A lone histidine sits in the middle of this binding site, on a helix of phosphinothricin acetyltransferase from Chromatiales. The binder is an antibody Fv.

Target sequence: MEHTTITFEERLLEPQDFARRIGRVAARYPWLVLEENGKTIGYAYASEWKSRSAFRYTVESSIYLHPQAPRRQDCGKVLYGRLLSLLAREGYHKVIAAVTQPNDASMALHHGFGFVTAGYFHEVGYKFHDWIDVAYLELGLEKPSNGVY

Starting design: VH: EVQLQESGPSLVKPSQTLSLTCSVTGDSNPYLAYSWIRKFPGNKLEYMGYIQFTGRTYYHPSLKSRISITRDTSKNQHYLQLSSVTTEDTATYYCANHDSDYWGEGTLVTVSA VL: DIVLTQSPATLSVTPGDSVSLSCRASQSVASNLHWYQQKSHESPRLLIKYASTRESGIPSRFSGSGSGTDFTLSINSVETEDFGMYFCQQVFTAHHTFGGGTKLEIK

Numbering runs sequentially along each chain. Binder residues are labelled heavy or light, and all others belong to the target. Every structure and outcome here is computed from models of the interface, not measured.

At the start, the heavy chain covers the helix from Lys77 to Ser85, the stretch from Gly112 to Gly114, and Leu139 to Glu142. The light chain meets the histidine, His111, and the strand from Val116 to Tyr120. This design is the first lead.

## Variant 1: heavy F53L

How does heavy F53L change binding?

Prediction: It erodes binding sharply.

Heavy Phe53, in CDR-H2, rests against Leu84 and Ser85. Leucine is also hydrophobic but lacks the broad ring. The variant cannot be docked reliably, so its contacts offer no explanation, and the starting design stays.

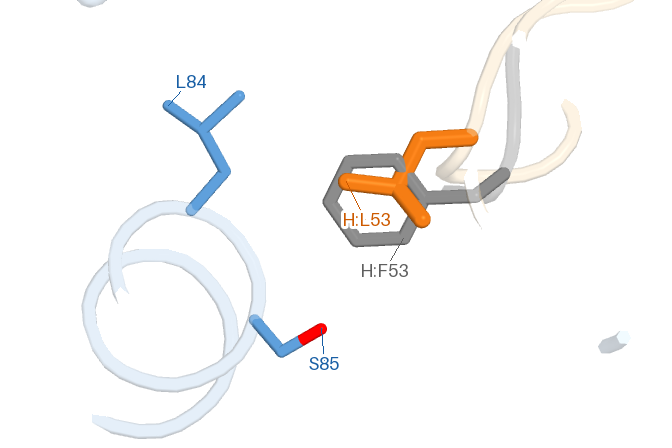
Heavy F53L beside Leu84 and Ser85, with the old side chain gray, the new one orange and target residues blue. Throughout, dashed lines are the polar contacts of just the one model drawn; some don't hold up in repeat predictions, and the text doesn't count them.

## Variant 2: heavy Y31H + L32I + D99E

True or false: do heavy Y31H + L32I + D99E and the current lead bind about equally?

Prediction: False; the variant binds far worse.

In the lead, heavy Tyr31 touches Gly81, Ser85 and Phe113, heavy Leu32 touches Lys77 and Phe113, and heavy Asp99 hydrogen-bonds to the Gly112 backbone. The variant has no trustworthy placement, and no single substitution can be blamed. All three are dropped.

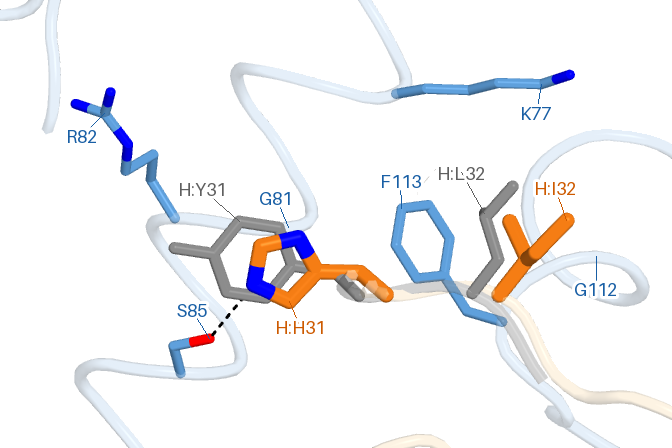
Heavy Y31H and L32I near Lys77, Gly81, Ser85 and Phe113.

## Variant 3: light F92D

What outcome is expected from light F92D?

Prediction: Binding is likely much impaired relative to the current lead.

Light Phe92, in CDR-L3, lies against Thr117 and Tyr120, and its backbone hydrogen-bonds to Thr117. Aspartate replaces the ring with a small charged group. The model again settles on no clear arrangement, leaving the cause open and the lead unchanged.

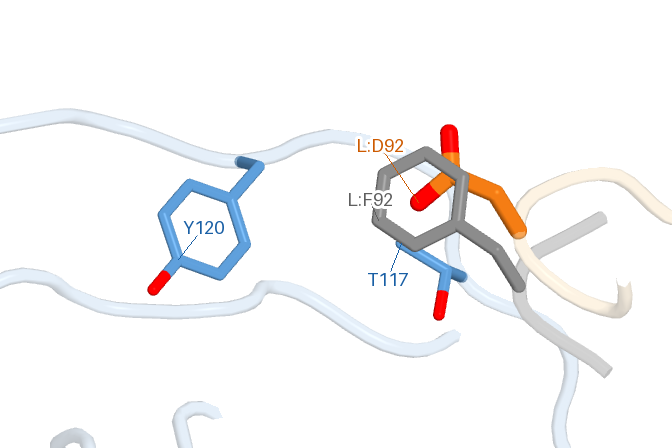
Light F92D beside Thr117 and Tyr120.

## Variant 4: heavy N29S

Does heavy N29S bind more tightly than the current lead?

Prediction: No, less tightly.

Heavy Asn29, in CDR-H1, only grazes Lys77 and Val78, and the shorter serine makes no lasting contact. Elsewhere, heavy Arg56 loses touch with Glu142. These small changes do not fully explain the decline. The asparagine stays.

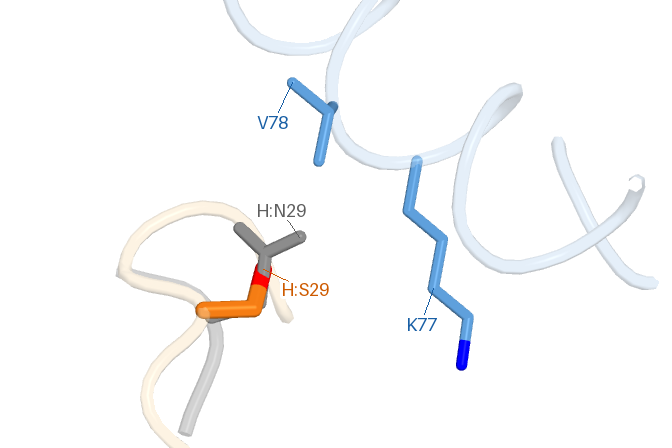
Heavy N29S near Lys77 and Val78.

## Variant 5: heavy Y50L

Does heavy Y50L still hold onto the target as well as before?

Prediction: Yes, just as well.

Heavy Tyr50 leans on Gly114 and hydrogen-bonds to its backbone. Leucine does neither, but heavy Gln52 now packs against Gly114, which may compensate. The lead is kept.

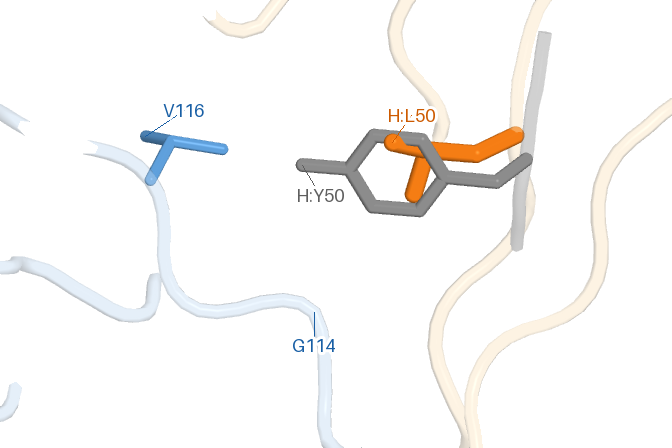
Heavy Y50L near Gly114 and Val116.

## Variant 6: heavy H98N

Does heavy H98N bind less well than the current lead?

Prediction: No, it binds far better.

Heavy His98, in CDR-H3, merely brushes His111, Gly112 and Gly114. Asparagine hydrogen-bonds to the His111 backbone. Backbone carbonyls at a helix end often lack partners, so a compact amide plausibly suits this spot. New packing also appears between light Val91 and His111, heavy Asp99 and Gly112, and heavy Phe53 and Tyr149. This variant becomes the current lead.

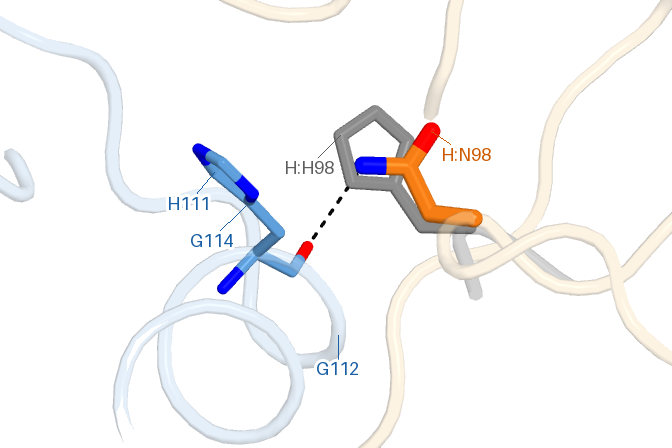
Heavy H98N beside His111, Gly112 and Gly114.

## Variant 7: heavy Q52I

What does heavy Q52I do to binding?

Prediction: It boosts binding.

In the current lead, heavy Gln52 hydrogen-bonds to the Gly140 backbone. Isoleucine gives that up and packs against Leu139. Heavy Phe53 trades Tyr149 for Ala88 and Leu141, and heavy Asn98 gains Gly112. This leucine-rich patch seems to reward hydrophobic contact more than the lost bond. The substitution is carried forward.

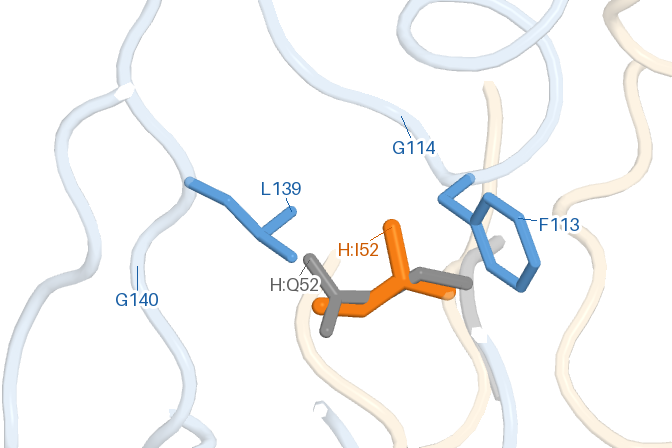
Heavy Q52I among Phe113, Gly114, Leu139 and Gly140.

## Variant 8: light F92D

True or false: does light F92D, made on the current lead, bind about as well as that lead?

Prediction: True, about equally.

Aspartate loses the ring's contact with Tyr120, but keeps the packing and backbone bonding at Thr117 and adds a hydrogen bond there. Heavy Arg56 also sits farther from the like-charged Lys94. The substitution so costly in variant 3 is now tolerated, perhaps because the interface is better anchored elsewhere. It is not adopted.

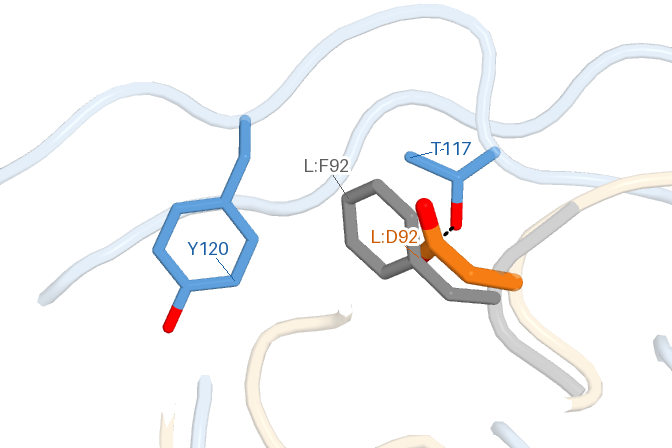
Light F92D beside Thr117 and Tyr120.

## Variant 9: heavy F53L

What is the expected outcome of heavy F53L on the current lead?

Prediction: Binding is likely comparable.

Heavy Phe53 now spans Leu84, Ser85, Ala88 and Leu141. Leucine keeps only Leu84 and Ser85, while heavy Tyr31 picks up Arg82. Set beside variant 1, this suggests that the need for the ring depends on the rest of the interface. Phenylalanine stays.

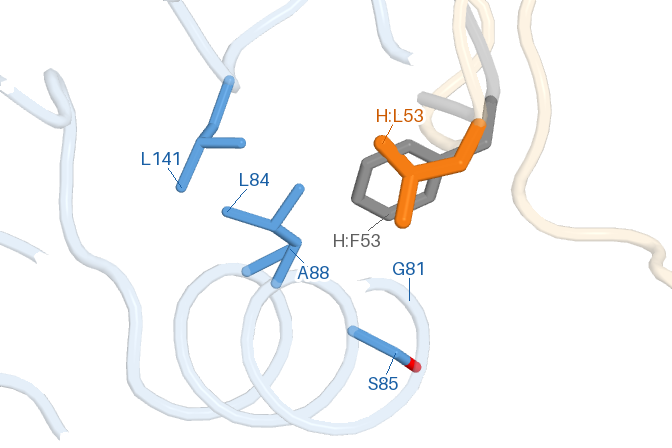
Heavy F53L near Leu84, Ser85, Ala88 and Leu141.

## Variant 10: heavy D27S + N29Y + G55A

Does heavy D27S + N29Y + G55A bind more tightly than the current lead?

Prediction: No, just as tightly.

Heavy Asn29 here hydrogen-bonds to the Lys77 backbone, whereas tyrosine bonds to Asp74 and lies across Asp74, Lys77 and Val78. Heavy position 27 stays clear of the target, and heavy position 55 only skims it. Heavy Asp99 loses a salt bridge to Lys77, and heavy Asn98 its packing on Gly112. Gains and losses may cancel, and the lead stands.

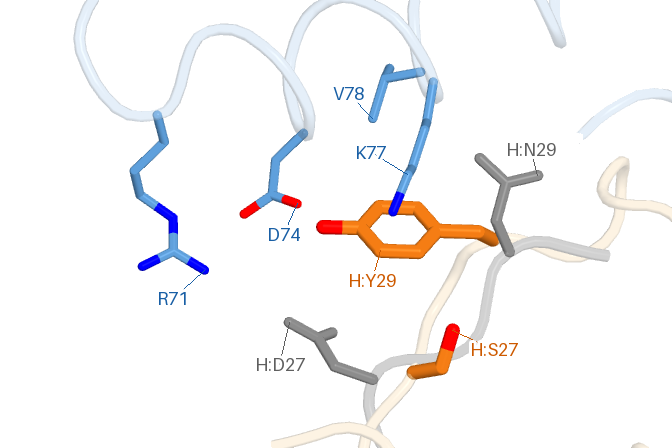
Heavy N29Y and D27S near Arg71, Asp74, Lys77 and Val78.

## Variant 11: heavy T57A

Does heavy T57A hold on as well as the current lead?

Prediction: Yes, just as well.

Neither threonine nor alanine at this CDR-H2 position makes persistent contact. Heavy Asp99 gains a hydrogen bond to the Gly112 backbone without evident benefit. Threonine remains.

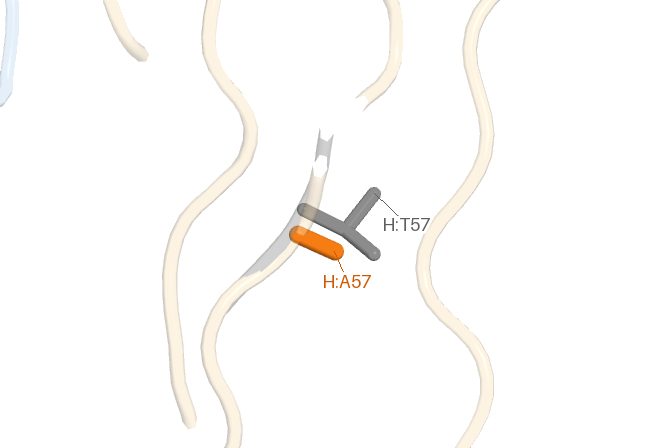
Heavy T57A, with no target residue close enough to be drawn.

## Variant 12: heavy R56N

Does heavy R56N bind less well than the current lead?

Prediction: No, just as well.

Heavy Arg56 lies along Gly140 and the loop from Glu142 to Pro144, near the positive Lys94. Asparagine removes that charge pairing, still touches the loop, and hydrogen-bonds to the Gly140 and Glu142 backbones. Heavy Asp99 again bonds to Gly112. The even result suggests that any repulsion is mild. Arginine is retained.

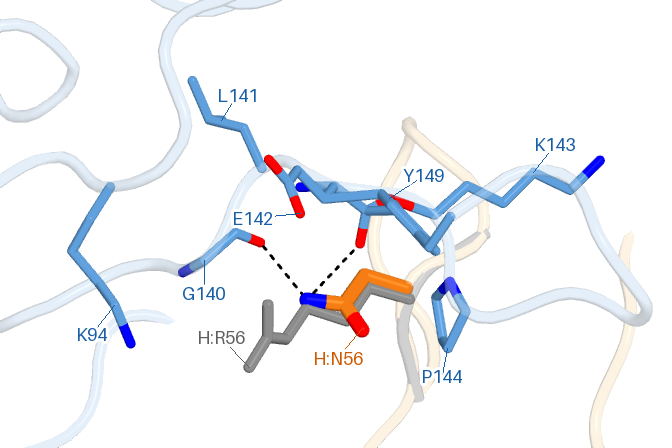
Heavy R56N near Lys94 and the stretch from Gly140 to Pro144.

## Variant 13: heavy S28P + heavy D99N + light H96R

How does heavy S28P + heavy D99N + light H96R change binding?

Prediction: It boosts binding.

Heavy Asp99 forms a salt bridge with Lys77 and touches Gly112. Asparagine instead packs against Ala108 and hydrogen-bonds to its backbone, where an amide can donate hydrogen as a carboxylate cannot. Light Arg96 just reaches His111, which light His96 does not, and heavy position 28 stays out of contact. Credit cannot be divided among them, and all three enter the current lead.

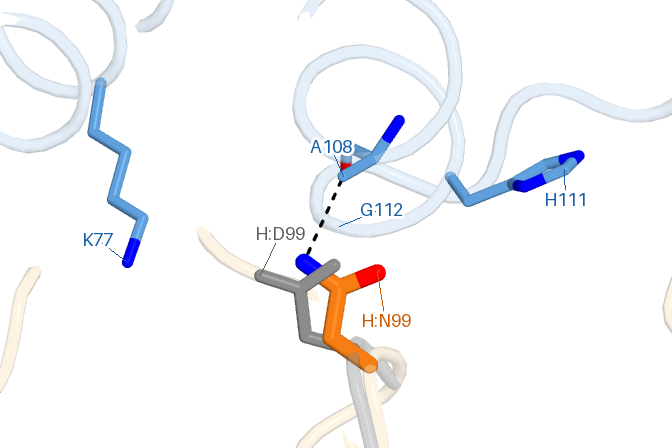
Heavy D99N among Lys77, Ala108, His111 and Gly112.

## Variant 14: heavy A33Q + light N32I + light Y50R

True or false: do heavy A33Q + light N32I + light Y50R and the current lead bind about equally?

Prediction: False; the variant binds far worse.

Light Tyr50 covers Asp104, Met107, Ala108 and His111, hydrogen-bonding to His111 and the helix backbone. Arginine gains a salt bridge with Asp104 but abandons Ala108 and His111. Heavy Gln33 bonds to the Phe113 backbone, replacing the link from heavy Ala33 to Gly112. Light Asn32 makes only faint contact, while isoleucine packs against Met107 and Thr117.

Heavy Asn98 also loses its bond to His111. Loosening around this histidine is a plausible cause, though no substitution is isolated. None is kept.

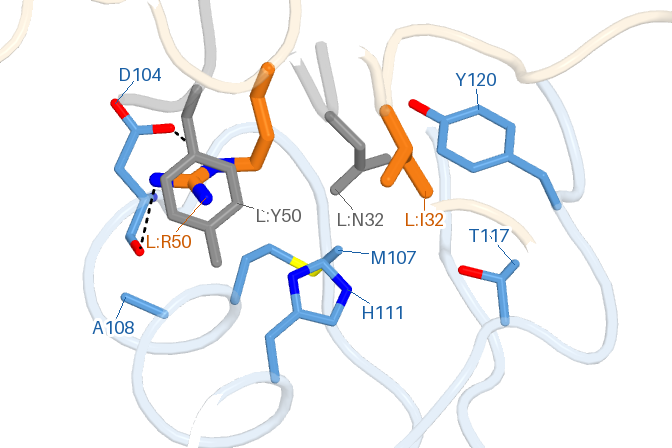
Light Y50R and N32I near Asp104, Met107, Ala108, His111 and Thr117.

## What the target asks of a binder

The best design is variant 13, predicted to bind far better than the start. It carries heavy S28P + Q52I + H98N + D99N and light H96R.

Final design: VH: EVQLQESGPSLVKPSQTLSLTCSVTGDPNPYLAYSWIRKFPGNKLEYMGYIIFTGRTYYHPSLKSRISITRDTSKNQHYLQLSSVTTEDTATYYCANNNSDYWGEGTLVTVSA VL: DIVLTQSPATLSVTPGDSVSLSCRASQSVASNLHWYQQKSHESPRLLIKYASTRESGIPSRFSGSGSGTDFTLSINSVETEDFGMYFCQQVFTAHRTFGGGTKLEIK

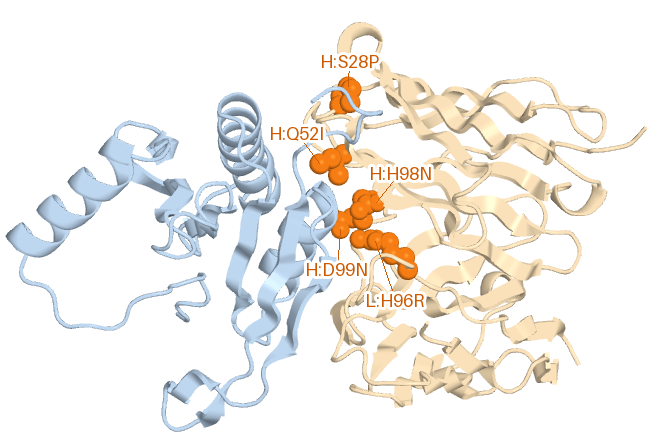
The whole final complex, with the target pale blue, the binder pale orange and side chains that differ from the start as orange spheres.

The predictions favor small, neutral hydrogen-bond donors facing the backbone from Ala108 to His111: asparagine at heavy 98 above all and, less certainly, at heavy 99. They also favor hydrophobic side chains at heavy 52 and 53, against Leu139, Leu84 and their neighbors.

The best model keeps light Tyr50 across the His111 helix, heavy Tyr31 and Leu32 against Phe113, and heavy Ala33 bonded to Gly112, although these positions are tested only in groups. Heavy 50, 56 and 57 each tolerate the substitution tried. Heavy 53 and light 92 give up their rings without predicted cost only in the improved design.

The predictions argue against shortening heavy 29 to serine and against combinations that trade away contacts around His111, even for a new salt bridge.